The target was a ferredoxin, a small iron-sulfur electron carrier, from Halanaerobiaceae.

Target sequence: MANPEDKFPENVRGPFFVDEGCISCGLCMEKAPYNFTFTVGDKHAIVNKQPETEEEQEQCMEALKSCPVDAIGFQ

The site lay mainly on two cysteine-bearing loops and their adjoining helices, and the binder was an antibody Fv.

Starting design: VH: EVQLVESGGGLVQPGGSLRLSCAASGFTDDTYIIHWVRQAPGKGLEWVASILPIVGRTSYADSVKGRFTISADTSKNTAYLQMNSLRAEDTAVYYCARAGRESRGSGLAYWGQGTLVTVSS VL: DIQMTQSPSSLSASVGDRVTITCRASQSILRLLAWYQQKPGKAPKLLIYSATSLQSGVPSRFSGSRSGTDFTLTISSLQPEDFATYYCQQRSRGKGVLFTFGQGTKVEIK

Numbering runs sequentially along each chain and follows no antibody scheme. Target I23, C25, L27, P68 and V69 formed a nonpolar patch, bordered by acidic residues including D6, E20 and D70. Every structure and outcome here reflects a computed picture of the interface, and none was measured in a lab. Each candidate made one change to the parent, the best design up to that point.

Heavy-chain L52K was predicted to diminish binding sharply. The leucine had rested against target C25 and P68, and with lysine the complex could not be modelled with confidence. Burying a charge in this nonpolar patch was probably too costly.

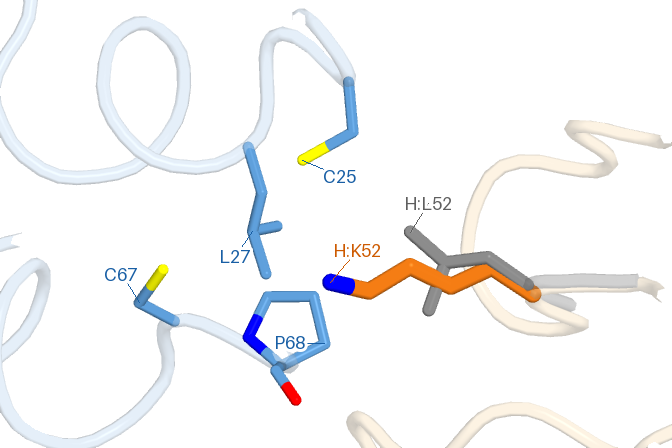
Heavy-chain L52K laid onto the parent's pose, with the old side chain gray, the new one orange, and target C25, L27, C67 and P68 blue. Only one of the repeated predictions is pictured each time, with dashes for its possible hydrogen bonds; only those that persist from model to model count as bonds in the text.

Light-chain R91L was expected to reduce affinity. Arginine had hydrogen-bonded to the target G21 backbone and lain against V69. Leucine, whose side chain cannot make that bond, touched target I23 instead, and the backbone bond between light-chain G96 and I23 also went. New nonpolar contacts apparently did not compensate.

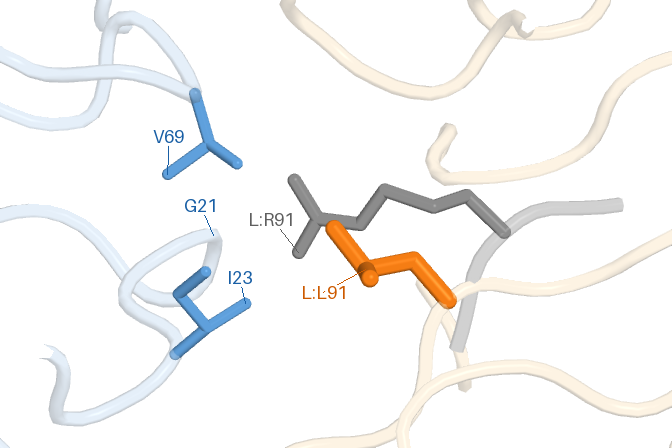
Light-chain R91L with target G21, I23 and V69.

Light-chain L30W left predicted binding about the same. The larger ring extended the contact from target E20 to D6 and G21, but covering more of this acidic edge with an aromatic group seemed to offer little. It was not kept.

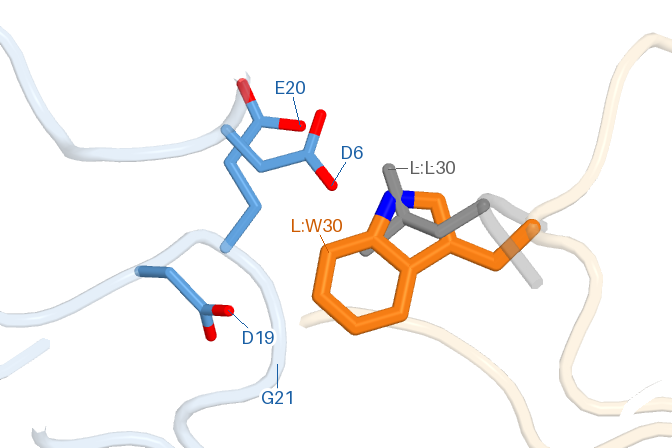
Light-chain L30W beside target D6, D19, E20 and G21.

With light-chain F99L, the modelled interaction got stronger, and this candidate became the parent. Neither residue made steady contact with the target, so the effect was presumably indirect. Heavy-chain R104 gained hydrogen bonds to the backbone of target K65 and C67 while leaving M1 and D19. Heavy-chain R57 gained a bond to the target I23 backbone, and heavy-chain V55 lost contact with L27.

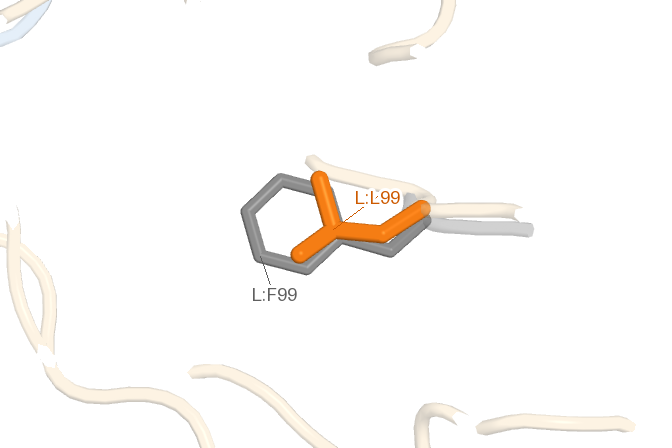
Light-chain F99L, with no target residue near enough to draw.

The predicted effect of light-chain K95P was negative. Lysine had lain against target S24 and D42, whereas proline met S24 and K43. Removing a positive charge near an aspartate, or stiffening CDR-L3, may have been the cost. Heavy-chain R104 also lost its bonds to target K65 and C67.

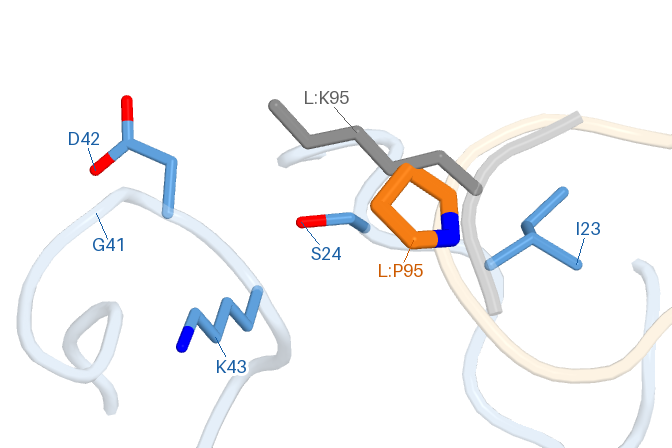
Light-chain K95P near target S24, D42 and K43.

Light-chain G94W was expected to hurt badly. Glycine had only grazed target C22 and I23, while tryptophan lay against K43 and H44, and heavy-chain R104 let go of target K65, C67 and P68. The loop may have needed glycine's small size or backbone freedom.

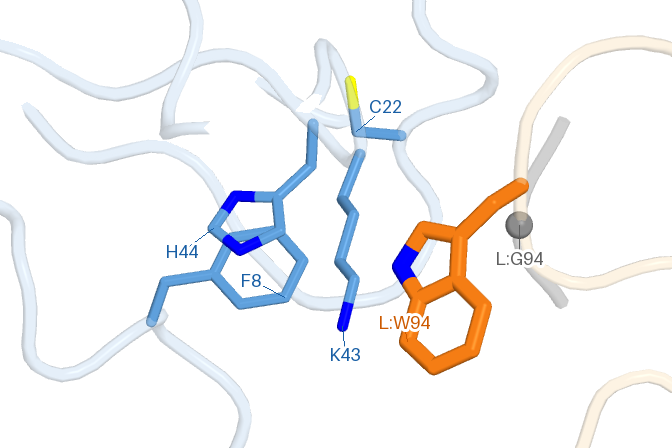
Light-chain G94W among target F8, C22, K43 and H44.

Light-chain K95R made the modelled interaction weaker. Arginine kept the charge but exchanged lysine's packing against target S24 and D42 for a hydrogen bond to the D42 backbone. Heavy-chain R104 again left target K65 and C67 and paired with D19. Charge alone seemed insufficient here.

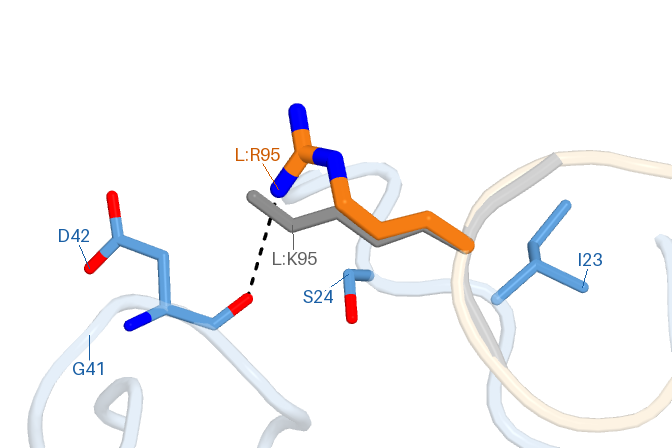
Light-chain K95R with target I23, S24, G41 and D42.

Heavy-chain R104K was predicted to be neutral and was not adopted. Lysine reproduced arginine's bonds to the target K65 and C67 backbone, its packing along P68, V69 and D70, and its salt bridge to D70. Either long, positive side chain appeared to fit, although heavy-chain T31 lost contact with target S66.

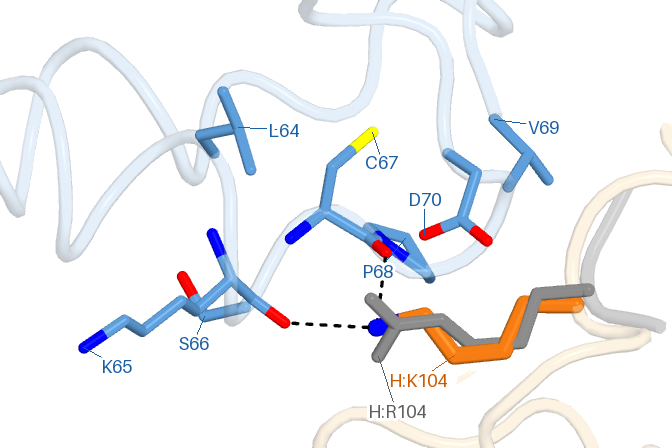
Heavy-chain R104K alongside target residues L64 through D70.

Heavy-chain V55I was expected to reduce affinity. Isoleucine settled against target C25, which valine had only brushed. However, heavy-chain R104 lost its hold on target K65, C67 and P68, while heavy-chain R101 engaged L64 and K65. That rearrangement may have outweighed the local gain.

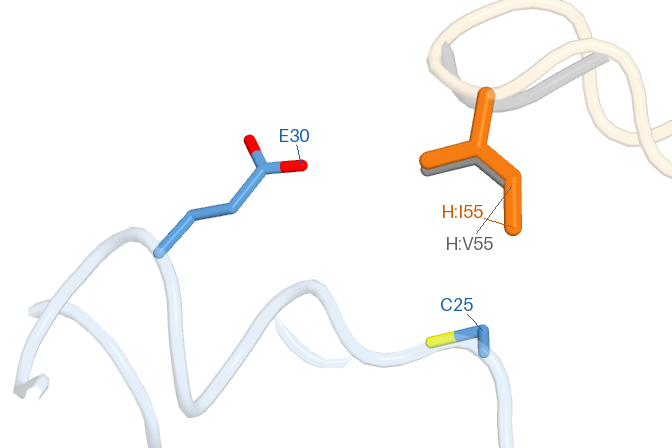
Heavy-chain V55I near target C25 and E30.

Heavy-chain R104G was predicted to diminish binding. Removing the side chain took away the bonds to target K65 and C67 and the D70 salt bridge, leaving only faint contacts. Light-chain R31 also lost its pairing with target D6. Taken with the lysine result, this suggested a need for reach and positive charge.

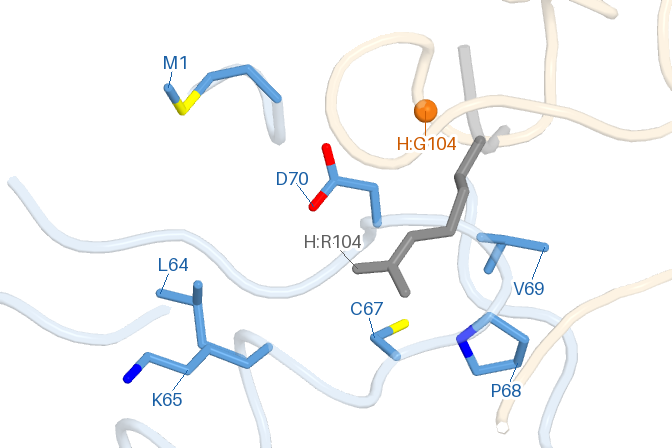
Heavy-chain R104G with target M1, K65, C67, P68, V69 and D70.

Heavy-chain I54H made no appreciable difference to predicted affinity, so isoleucine stayed. Histidine preserved the contact with target L27 and added a hydrogen bond to E30, which perhaps only repaid the cost of taking both polar groups out of water.

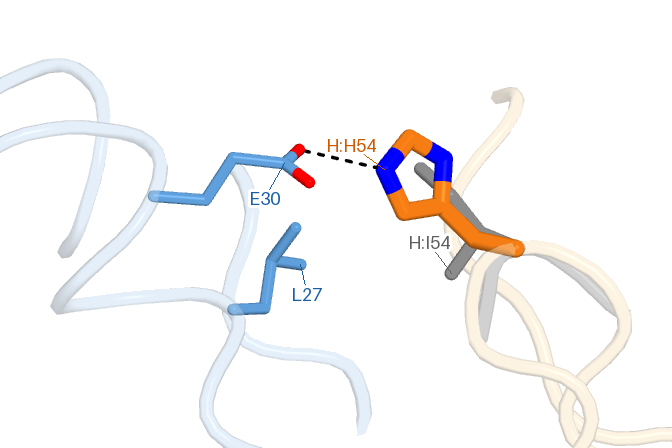
Heavy-chain I54H beside target L27 and E30.

For light-chain K95T, the predicted effect was negative. The short threonine only skimmed target S24 and D42, where lysine had packed, and heavy-chain R104 lost its bonds to target K65 and C67. Proline, arginine and threonine all shared that loss, suggesting that lysine helped hold the wider binding geometry.

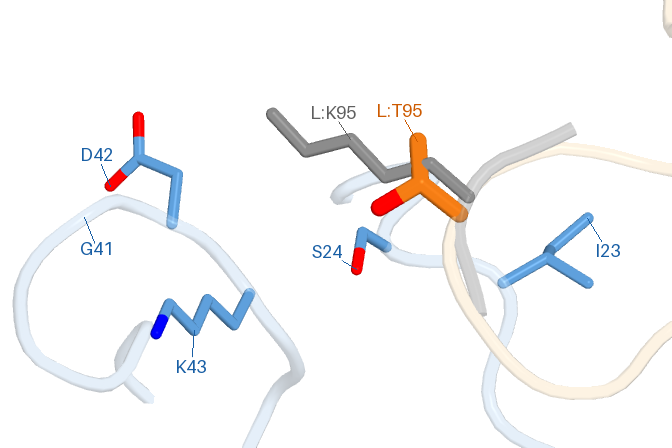
Light-chain K95T near target I23, S24, D42 and K43.

Light-chain L32M left the modelled interaction essentially unchanged and was not kept. Both side chains scarcely reached target G21, so the exchange probably had little to act on.

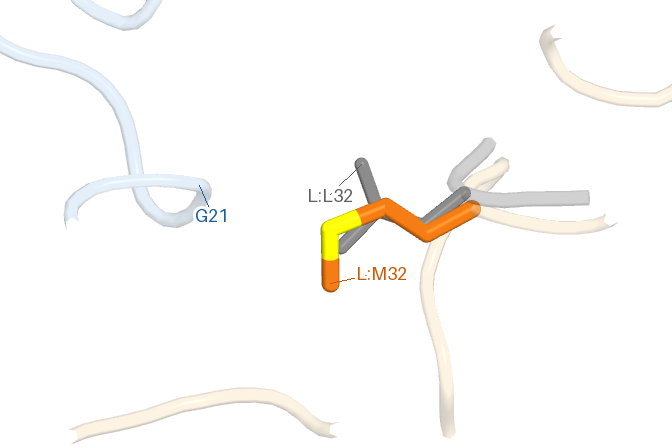
Light-chain L32M with target G21.

Heavy-chain R57M was predicted to boost binding, and it joined light-chain F99L in the new parent. Arginine had hydrogen-bonded to the backbone of target I23 and S24, whereas methionine nestled against I23 and C25. Heavy-chain V55 regained target L27 and light-chain G96 bonded to the I23 backbone, though light-chain K95 lost D42. A flexible, uncharged side chain plausibly suited this nonpolar patch better.

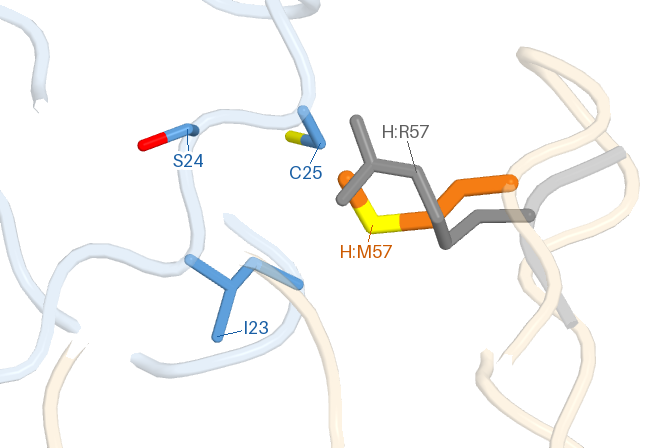
Heavy-chain R57M beside target I23, S24 and C25.

Heavy-chain V55Y was expected to hurt. Tyrosine kept valine's contact with target L27, added C25 and hydrogen-bonded to E30, but neighbouring heavy-chain I54 lost L27. The ring may have crowded its own loop.

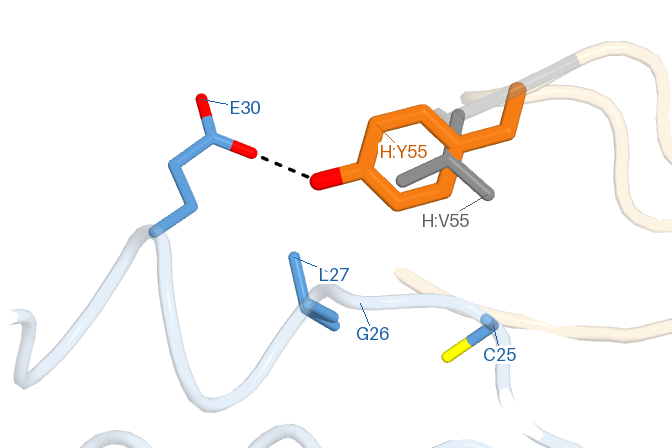
Heavy-chain V55Y with target C25, G26, L27 and E30.

The predicted effect of heavy-chain G105S was neutral, and the parent stood. Glycine had been at the very edge of contact with target V69, and serine added only a similarly faint approach to D70.

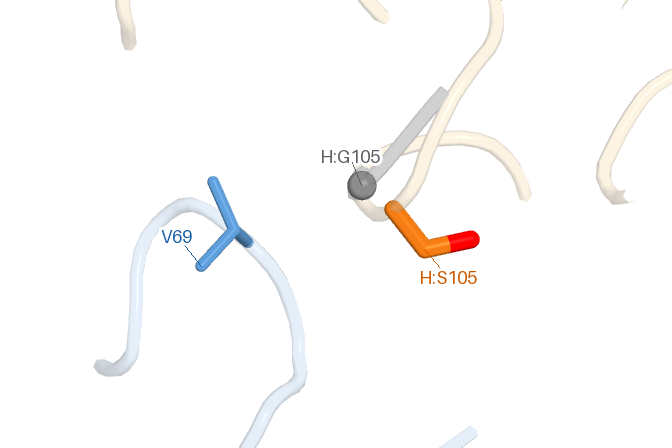
Heavy-chain G105S near target V69.

Heavy-chain G105N was expected neither to help nor to hurt, and was set aside. Asparagine too merely brushed target V69 and D70, suggesting spare room at this position. Heavy-chain T31 stopped packing against target S66 and light-chain R31 lost its D6 salt bridge, with no evident penalty.

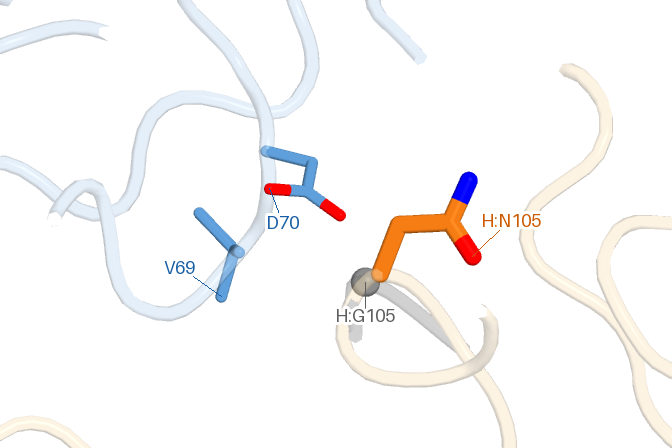
Heavy-chain G105N near target V69 and D70.

With heavy-chain V55L, predicted affinity held level, and valine was retained. Leucine kept target L27 and added C25. Isoleucine and tyrosine had also reached C25 without benefit, so that contact alone did not explain the outcomes at this position.

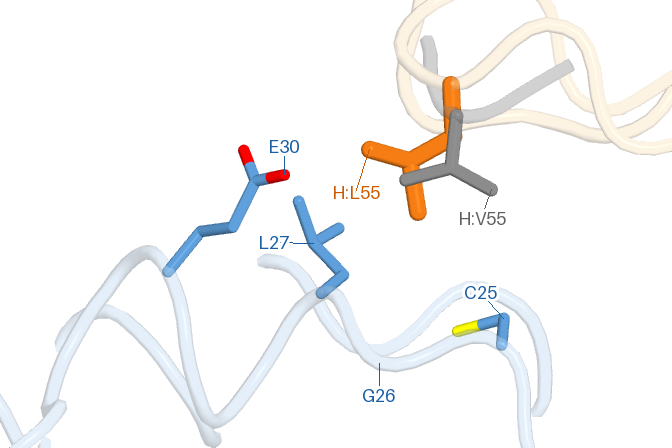
Heavy-chain V55L with target C25, G26, L27 and E30.

The best design overall carried light-chain F99L and heavy-chain R57M. Its interface was modelled with confidence, and its predicted binding was far stronger than that of the starting design.

Final design: VH: EVQLVESGGGLVQPGGSLRLSCAASGFTDDTYIIHWVRQAPGKGLEWVASILPIVGMTSYADSVKGRFTISADTSKNTAYLQMNSLRAEDTAVYYCARAGRESRGSGLAYWGQGTLVTVSS VL: DIQMTQSPSSLSASVGDRVTITCRASQSILRLLAWYQQKPGKAPKLLIYSATSLQSGVPSRFSGSRSGTDFTLTISSLQPEDFATYYCQQRSRGKGVLLTFGQGTKVEIK

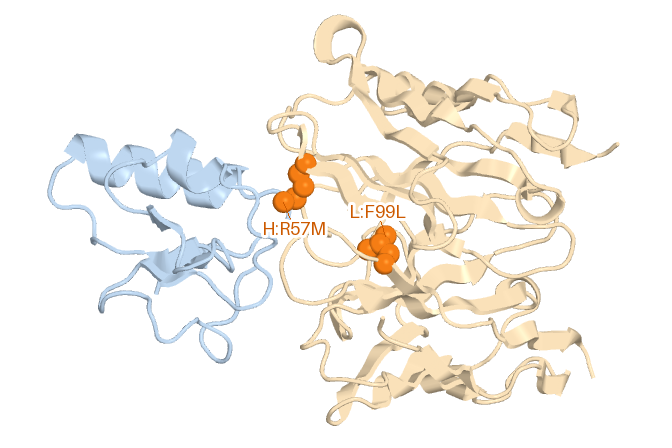
The whole final complex, with the target pale blue, the binder pale orange, and the side chains of light-chain F99L and heavy-chain R57M as orange spheres.

Against this target, the predictions favored moderately sized nonpolar side chains over I23, C25, L27 and P68. Heavy-chain L52 and M57 had the clearest support, and heavy-chain I33, I54 and V55 and light-chain V97 completed that surface. Around it they favored a long, positive residue at heavy-chain 104, arginine or lysine, reaching the target K65 and C67 backbone and D70. In CDR-L3 they favored light-chain R91 bonded to the target G21 backbone, glycine at 94, lysine at 95, and leucine over phenylalanine at 99, away from direct contact. Light-chain R31 paired with target E5 and D6, and light-chain R93 with E20, although neither arginine was varied.

The predictions argued against a charge at heavy-chain 52, bulk at light-chain 94, isoleucine or tyrosine at heavy-chain 55, and changes that drew heavy-chain R104 away from target K65 and C67. Extra contacts at the edge of the site generally brought no predicted gain.